# Design review: a nanobody against a thioredoxin family protein from Anaerofustis

Target, a thioredoxin family protein that may be one domain of a longer chain: MKEDLNIIILTTNWCPHCRKMERVLDNLGVKYKNYDIYKNSEITNKYPLLKLPTTYFLKGEEVVFLIKGTKEEKEVKSLIDKYFV

Starting binder, a nanobody of 120 residues: QVKLQQSGGGLVQPGGSLRLSCAASESIRSVLALGWYRQAPGNQRELVATINNDGNTDYADSVKGRFTISRDNAKNTVYLQMNNLEPGDTAVYYCNLWERLKTGRLTTYWGQGTQVTVSS

Structure prediction before any mutation:
Amino acid sequence: MKEDLNIIILTTNWCPHCRKMERVLDNLGVKYKNYDIYKNSEITNKYPLLKLPTTYFLKGEEVVFLIKGTKEEKEVKSLIDKYFV
Amino acid sequence: QVKLQQSGGGLVQPGGSLRLSCAASESIRSVLALGWYRQAPGNQRELVATINNDGNTDYADSVKGRFTISRDNAKNTVYLQMNNLEPGDTAVYYCNLWERLKTGRLTTYWGQGTQVTVSS
Repeated sequence: MKEDLNIIILTTNWCPHCRKMERVLDNLGVKYKNYDIYKNSEITNKYPLLKLPTTYFLKGEEVVFLIKGTKEEKEVKSLIDKYFV
Repeated sequence: QVKLQQSGGGLVQPGGSLRLSCAASESIRSVLALGWYRQAPGNQRELVATINNDGNTDYADSVKGRFTISRDNAKNTVYLQMNNLEPGDTAVYYCNLWERLKTGRLTTYWGQGTQVTVSS
């Protein structure tokens, strides 16, 4: 179990890249929270939308790394393993 | 501490245009993102437009095709061009600037707010 790993993905309704990135996270078996930025506009007061999607990988309040758009499953796993125990 | 000075609001008739400006006290070249938000009385502050450090933009559905965010790094200024204004656009508009601190936490600095009123 990755210690203190929190994942937040900022998305919109129709967003193929958002769905692709969600599939990457699902395949890795990690828990994440999906925030539709128009249904949960207050989330953009804490985490800016940089690109669709924007995925934040957090330890507490620290953004350890983030991904703008999509990345392949192997690359995401490598980043998680590098920065999280 | 970054200070943001806003200008350019006012009263306008439906169908009119305004350009909002937000000047930063420091360079905006490497900030994480710049944004425009709006808040009508009694409502939550909502995102209107954002531009990241790569120049990628996004807009609320209610303003797409009518509003354009842009930035001028030489003037440390972000703009919101607002065309074909509607009464529903009436609000106080705020700019903000996002930085990632050395600790990895995100922080934002807000402008003072600019009233935009659209009425016939």

Both chains are numbered sequentially from their first residue. The structures and the binding outcomes below are all computed; no affinity has been measured.

The site on the target centres on a loop, P48 to K51, with L49 and L50 exposed. Beside it lie a helix carrying E42, T44, N45 and K46, and strands carrying Y56, V63 to L66 and K68. It is greasy in the middle, with lysines and acids around the rim.

In the starting model, the binder's CDR1 placed L32 on target L50. In CDR2, N52 hydrogen-bonded to the backbone of L50, D54 formed a salt bridge with K68, and D58 packed on L49. In CDR3, W98 covered N45, K46 and P48, R100 reached the backbone of V63 and V64, and L106 sat among Y47, P48, Y56 and V63. This design was the first baseline.

## N52F + T103Y

This variant put aromatic rings into CDR2 and CDR3 of the baseline, and it was inferior by the score. N52 had hydrogen-bonded to the backbone of L50; F52 packed across L49, L50, K51 and L52 instead. T103 had only grazed E62, and Y103 found no lasting contact. The pose shifted, costing the D54 salt bridge with K68 and the R100 hydrogen bond to the backbone of V63. Those polar losses may have outweighed the added greasy contact. The starting design remained the baseline.

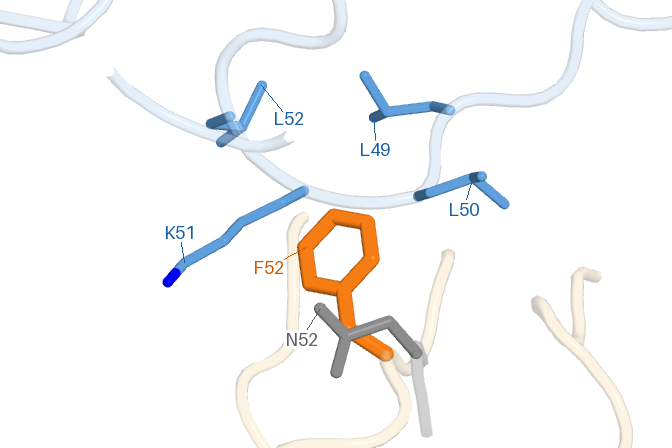
N52F in orange over the old side chain in gray, with target residues L49, L50, K51 and L52 in blue. In every panel, a dashed line is a polar contact in that particular model; the discussion ignores those that don't recur across predictions.

## L32Y + G104S

Here CDR1 received a larger, more polar side chain and CDR3 lost a glycine. The variant was expected to reduce affinity greatly. In the baseline, L32 packed on L50, and the backbone of G104 hydrogen-bonded to the backbone of V63. The model of the variant was too uncertain to show what replaced either contact, so the cause stays open, as does each edit's share. The baseline was unchanged.

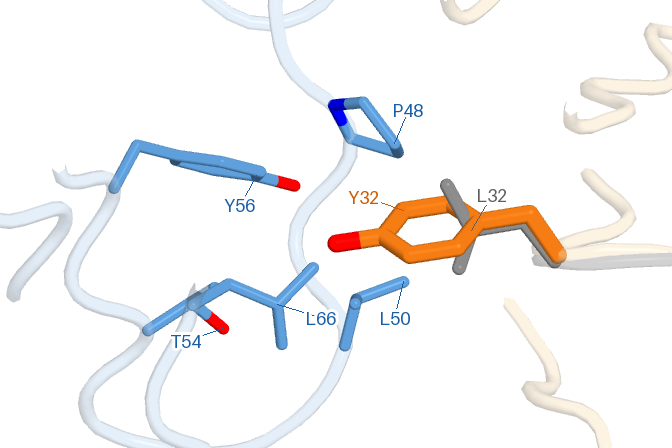
L32Y laid onto the earlier design's pose, near target residues P48, L50, T54, Y56 and L66.

## T50W + D58F

Two aromatic residues entered CDR2 side by side, and predicted affinity decreased sharply. T50 had only brushed L49; W50 packed on L49 and L50 and hydrogen-bonded to the backbone of L49. D58 had packed on L49, and F58 spread over T12, I37, Y38 and L49. Contacts were gained at both positions, so they do not explain the drop. The bulk of two large rings may have carried a cost that a contact list misses. The starting design was kept.

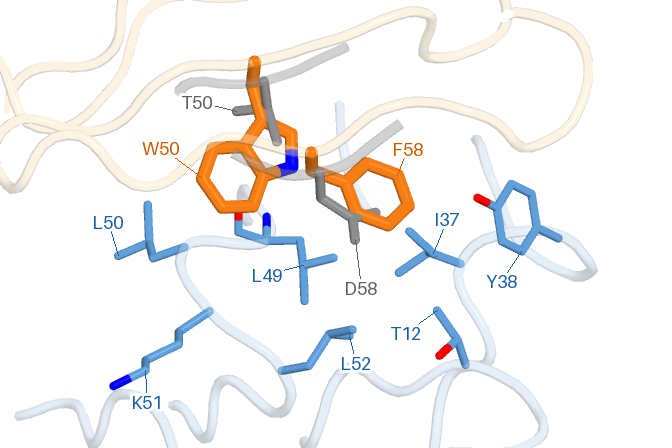
T50W and D58F near target residues T12, I37, Y38, L49, L50, K51 and L52.

## D54N + R105V

This variant removed a negative charge from CDR2 and a positive one from CDR3. The modelled interaction got much weaker. D54 had made a salt bridge with K68, while R105 had packed on E61. No trustworthy pose emerged for the variant, so its new contacts are unknown. Losing two charges that faced opposite charges on the target is a plausible reason, though the edits cannot be separated. The baseline stood.

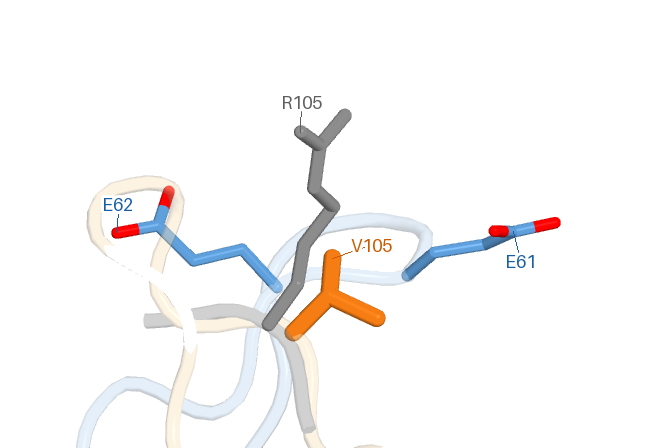
R105V near target residues E61 and E62.

## N52T + T108N

Position 52 in CDR2 became threonine and position 108 in CDR3 became asparagine. Predicted affinity increased, and both edits were carried forward in a new baseline. N52 had bonded to the backbone of L50; T52 packed on K68 and hydrogen-bonded to it. N108 lightly touched N45, where T108 had made no steady contact. The pose shifted: A33 took over packing on L50 from L32, Y37 and Q44 gained hydrogen bonds to the backbone of L49 and Y38, and the D54 salt bridge disappeared. With gains and losses so mixed, the contacts give no clear reason.

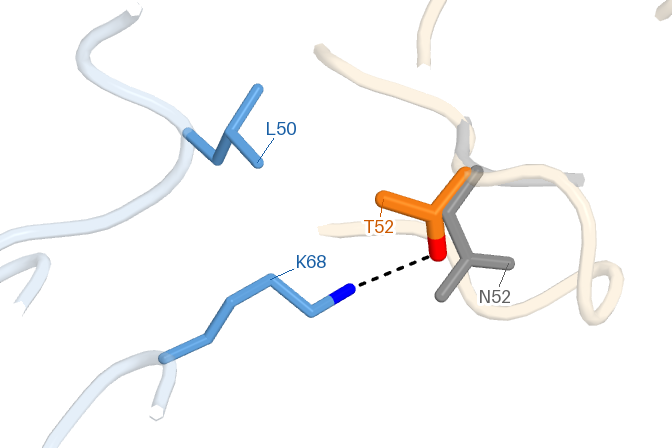
N52T, with the old binder laid onto the new pose, near target residues L50 and K68.

## N56D + D58V

In effect, this variant moved a negative charge within CDR2, from position 58 to position 56. It was superior by the score, and the pair joined the baseline. N56 had barely met K68, whereas D56 formed a salt bridge with it. D58 had paired with K51 and K68; V58 packed on L49 and L52. The likely logic is that the acid still met a lysine while a greasy side chain faced the leucines. L32 also returned to L50 and Y37 to T44. Only the pair was tested, so neither edit earns the credit alone.

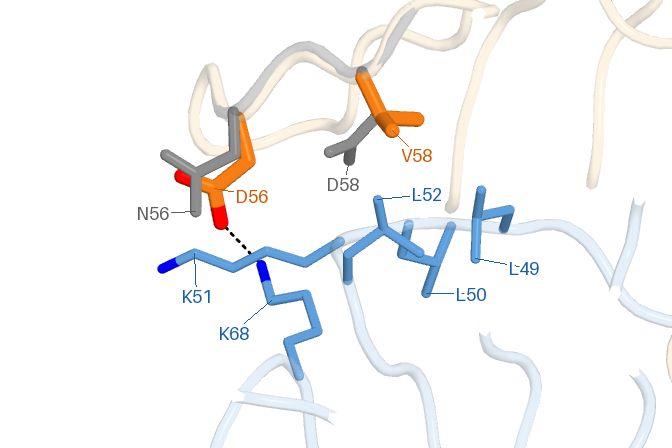
N56D and D58V, with the old binder laid onto the new pose, near target residues L49, L50, K51, L52 and K68.

## T52M + G104S

Methionine replaced the new T52, and serine was placed at G104 again. The variant was expected to reduce affinity by a large margin. M52 packed on L50 just as T52 had, and S104 kept the backbone hydrogen bond to V63. The losses lay elsewhere: the D56 salt bridge with K68, the T50 hydrogen bond to the backbone of L49, and the R100 hydrogen bond to the backbone of V63. Those missing polar contacts fit the result, but which edit caused them is unclear. The baseline did not move.

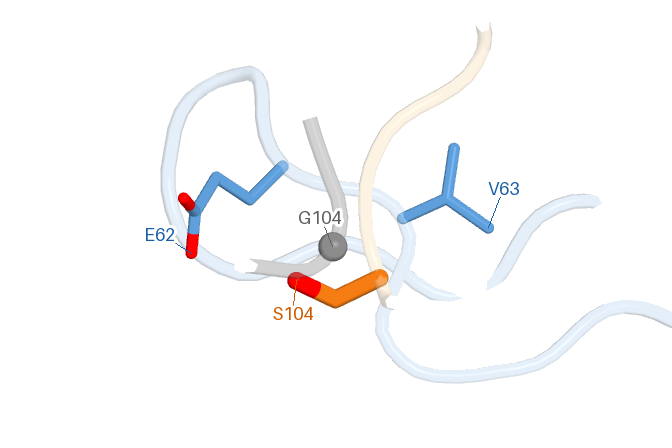
G104S near target residues E62 and V63.

## V58L + R105F

This pair enlarged the greasy side chain at 58 and replaced a charged residue in CDR3. Predicted affinity fell steeply. L58 kept the contacts of V58 with L49 and L52 and added K51. R105 had made a salt bridge with E61; F105 could only pack on E61 and E62. An uncharged ring beside two acids is a poor exchange for a positive charge, which may explain part of the fall. The baseline was retained.

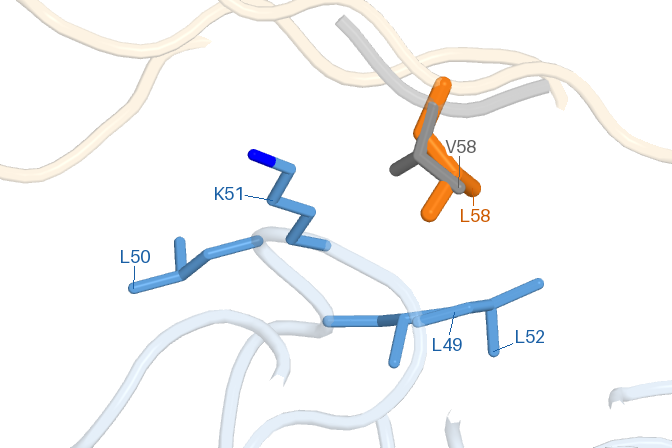
V58L near target residues L49, L50, K51 and L52.

## L32I + D54Y

One greasy residue replaced another in CDR1, and an aromatic replaced an acid in CDR2. The variant was inferior by the score. I32 packed on L50 as L32 had. D54 had held a salt bridge with K68, which Y54 scarcely touched. The lost charge pairing is the likelier cause, though the L32I edit was not tested apart from it. Neither edit was kept.

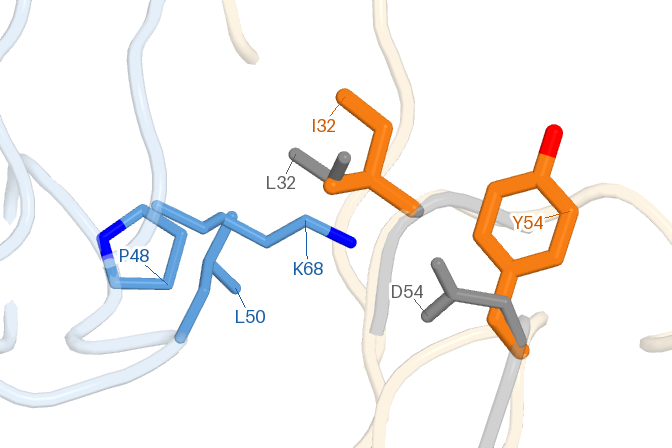
L32I and D54Y near target residues P48, L50 and K68.

## T50D + L106V

The baseline took an acid at position 50 and a smaller greasy residue at 106, and the modelled interaction became far weaker. T50 had hydrogen-bonded to the backbone of L49, and L106 had packed on Y47 and V63. The variant's pose was not reliable enough to read. A charge near the leucines and a shorter side chain over V63 could each have hurt. The baseline held.

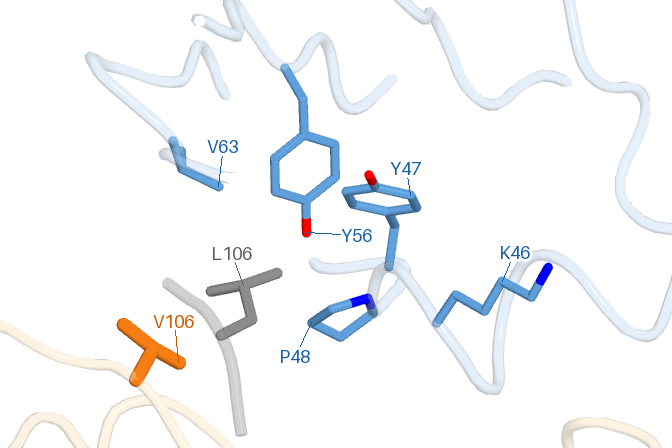
L106V laid onto the earlier design's pose, near target residues K46, Y47, P48, Y56 and V63.

## T52D + G55D

Two acids were added to CDR2, and predicted affinity was essentially unchanged. T52 had packed on L50; D52 formed a salt bridge with K68 instead. Position 55 made no steady contact before or after. K68 already had acidic partners in D54 and D56, so a further one may have added little, and L32 lost its packing on L50. With no gain, the edits were not adopted.

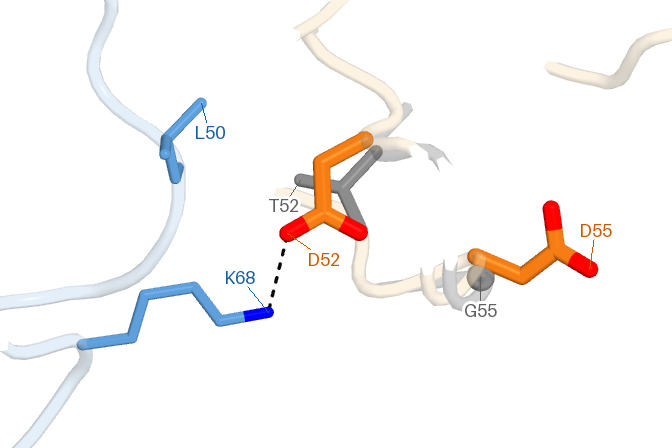
T52D and G55D near target residues L50 and K68.

## T52N + D56N

This variant restored the starting asparagines at both positions. It was expected to reduce affinity. N52 regained its hydrogen bond to the backbone of L50 and still packed there. D56, however, had a salt bridge with K68, and N56 merely packed on K51. Asparagine has no charge to offer a lysine, which probably counted against the variant. The baseline kept T52 and D56.

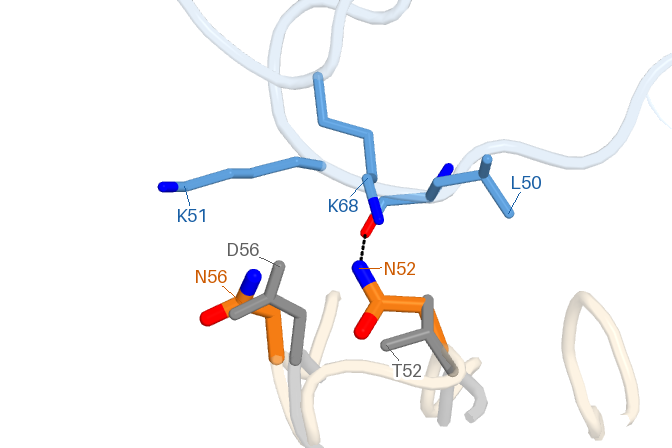
T52N and D56N near target residues L50, K51 and K68.

## V58D + R100L

An acid returned to position 58, and R100 in CDR3 became leucine. Predicted affinity decreased by a wide margin. V58 had packed on L49 and L52, which D58 barely met. R100 had hydrogen-bonded to the backbone of V63 and V64; L100 could only pack on V63. A charge among leucines and a lost hydrogen-bonding side chain both suit the outcome, but their shares are unknown. The baseline was untouched.

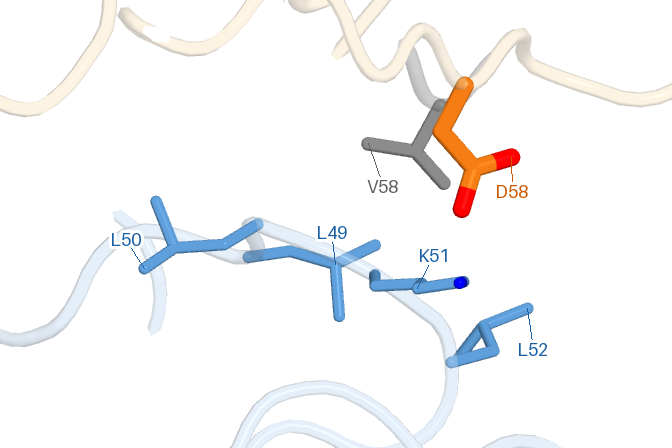
V58D near target residues L49, L50, K51 and L52.

## W98F + L106Y

Both edits changed greasy CDR3 residues, and together they were superior by the score, giving a new baseline. W98 had packed on N45, K46 and P48; F98 settled against P48, L50, Y56 and L66. L106 had touched Y47 and V63, while Y106 packed on V63, F65 and L66. The two rings met a greasier set of target residues, a reasonable explanation for the pair. R45 also gained contacts with N45, and D56 a salt bridge with K51.

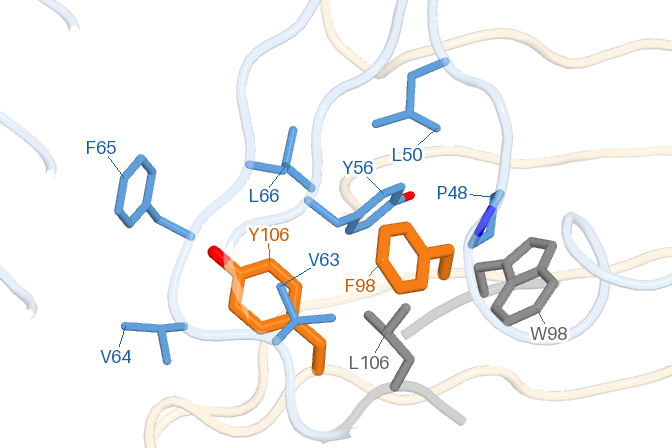
W98F and L106Y near target residues P48, L50, Y56, V63, V64, F65 and L66.

## Y106I + N108S

The ring at 106 gave way to isoleucine, and N108 to the smaller serine. The modelled interaction got weaker. Y106 had packed on V63, F65 and L66, but I106 moved to P48, Y56 and V63. N108 had hydrogen-bonded to the backbone of K46; S108 only skimmed N45. Losing that bond and the ring's strand contacts may both have mattered. The baseline kept Y106 and N108.

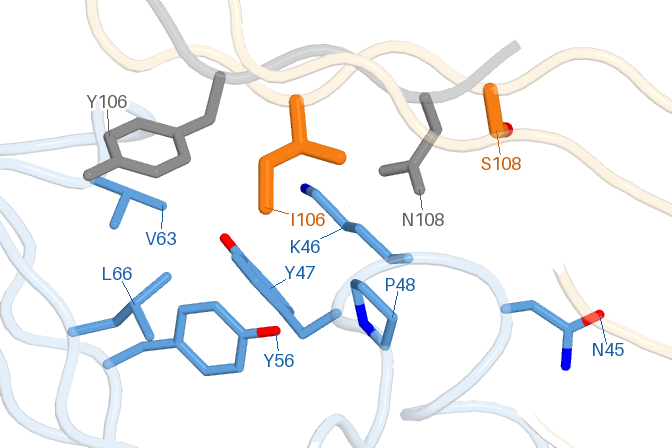
Y106I and N108S near target residues N45, K46, Y47, P48, Y56, V63 and L66.

## F98L + R105F

Leucine replaced the ring at 98, and phenylalanine was tried again at 105. This variant was inferior by the score. F98 had packed on P48, L50, Y56 and L66, of which L98 kept only P48 and L50. R105 had barely met E62, and F105 packed on it. The narrower reach at 98 probably contributed. The baseline stayed in place.

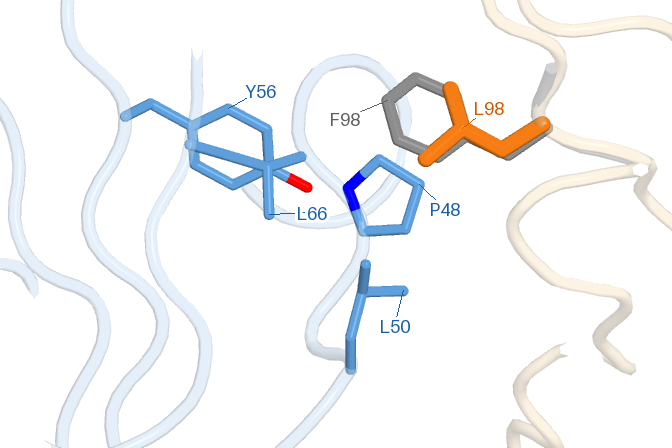
F98L near target residues P48, L50, Y56 and L66.

## D54W + V58Y

CDR2 received two large aromatics, and predicted affinity decreased. D54 had made a salt bridge with K68, on which W54 only packed. V58 had covered L49 and K51; Y58 reached I37, Y38 and L49. The D56 salt bridge with K51 and the T50 hydrogen bond to the backbone of L49 also vanished. Added ring contact apparently did not repay the lost polar pairing. Neither edit was carried on.

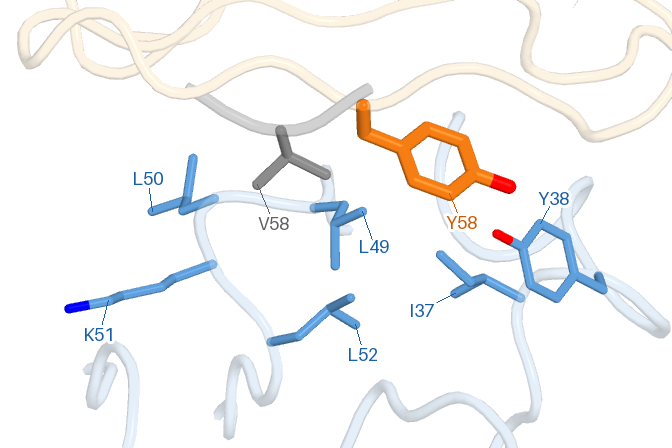
V58Y near target residues I37, Y38, L49, L50, K51 and L52.

## T52N + V58D

Both positions went back to their starting residues, this time with D56 present. The variant was expected to reduce affinity strongly. T52 had packed on L50, whereas N52 hydrogen-bonded to its backbone. V58 had packed on L49 and K51, and D58 kept only L49. T50 lost its bond to the backbone of L49. An acid facing leucine is a likely handicap, though N52 changed alongside it. The baseline was preserved.

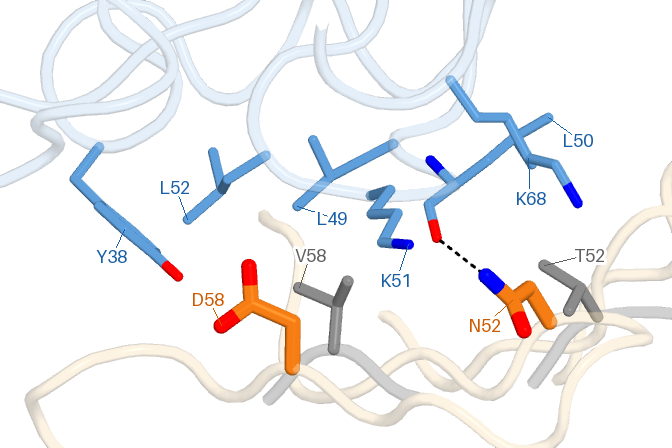
T52N and V58D near target residues Y38, L49, L50, K51, L52 and K68.

## T50F + F98M

A ring entered at 50 while the one at 98 was replaced by a flexible chain. Predicted affinity dropped heavily. T50 had hydrogen-bonded to the backbone of L49 and packed on L50; F98 had packed on P48, L50, Y56 and L66. The variant's pose could not be trusted, so its contacts offer no explanation. Phenylalanine cannot make the side-chain hydrogen bond of T50, which may be part of it. The baseline was not replaced.

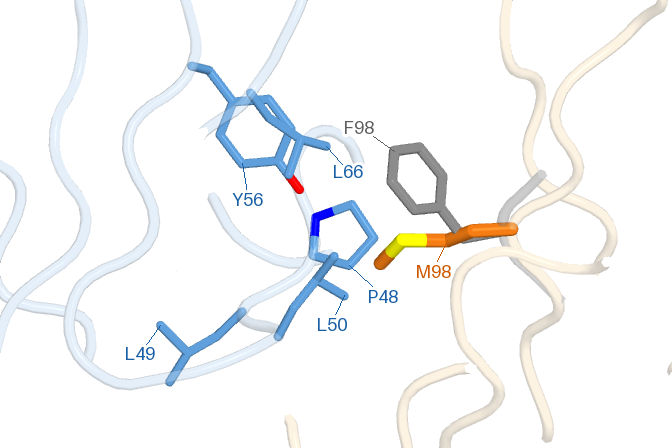
F98M laid onto the earlier design's pose, near target residues P48, L49, L50, Y56 and L66.

## The final design

The overall best was the last baseline, carrying N52T, T108N, N56D, D58V, W98F and L106Y. It is predicted to bind far more strongly than the starting design, with a confidently modelled interface.

Final binder: QVKLQQSGGGLVQPGGSLRLSCAASESIRSVLALGWYRQAPGNQRELVATITNDGDTVYADSVKGRFTISRDNAKNTVYLQMNNLEPGDTAVYYCNLFERLKTGRYTNYWGQGTQVTVSS

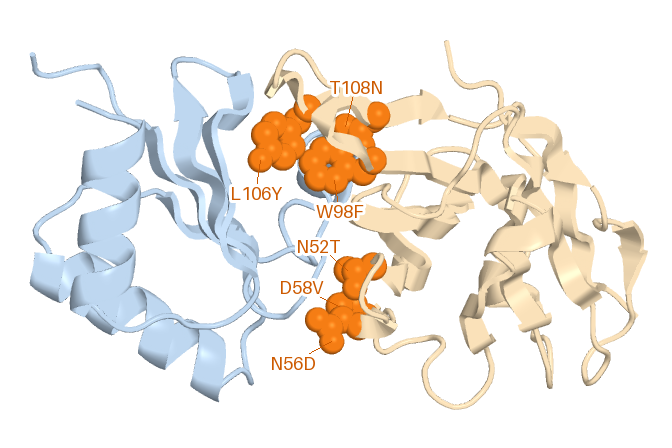
The whole final complex, target pale blue and binder pale orange, with side chains that differ from the start as orange spheres.

## What this target wants from a binder

Every variant joined two edits, so these lessons are what the predictions favor, not separate proofs.

The greasy centre favors fitted side chains. At 98, phenylalanine over P48, L50, Y56 and L66 fared better than tryptophan, leucine or methionine. At 106, tyrosine against V63, F65 and L66 outdid leucine, isoleucine and valine. At 58, valine beside L49 is favored: aspartate, leucine and the larger rings all did worse in the company they were tried in.

The lysines favor acids. Keep D54 and D56 for K68 and K51; asparagine at either position, or an aromatic at 54, came with a loss. A further acid at 52 changed nothing overall. Threonine is the safe choice there, since phenylalanine, methionine and asparagine all appeared in weaker variants.

Small polar side chains also have a place. T50 is best left alone, as tryptophan, aspartate and phenylalanine each accompanied a large drop. N108, which bonds to the backbone of K46, looks preferable to serine. R100 and R105, near the V63 backbone and the acids E61 and E62, are better kept than made greasy, and G104 better left as glycine, though their partner edits cloud the evidence.

Above all, avoid trading a charge pair or a backbone hydrogen bond for sheer bulk: more contact often came with weaker predicted binding.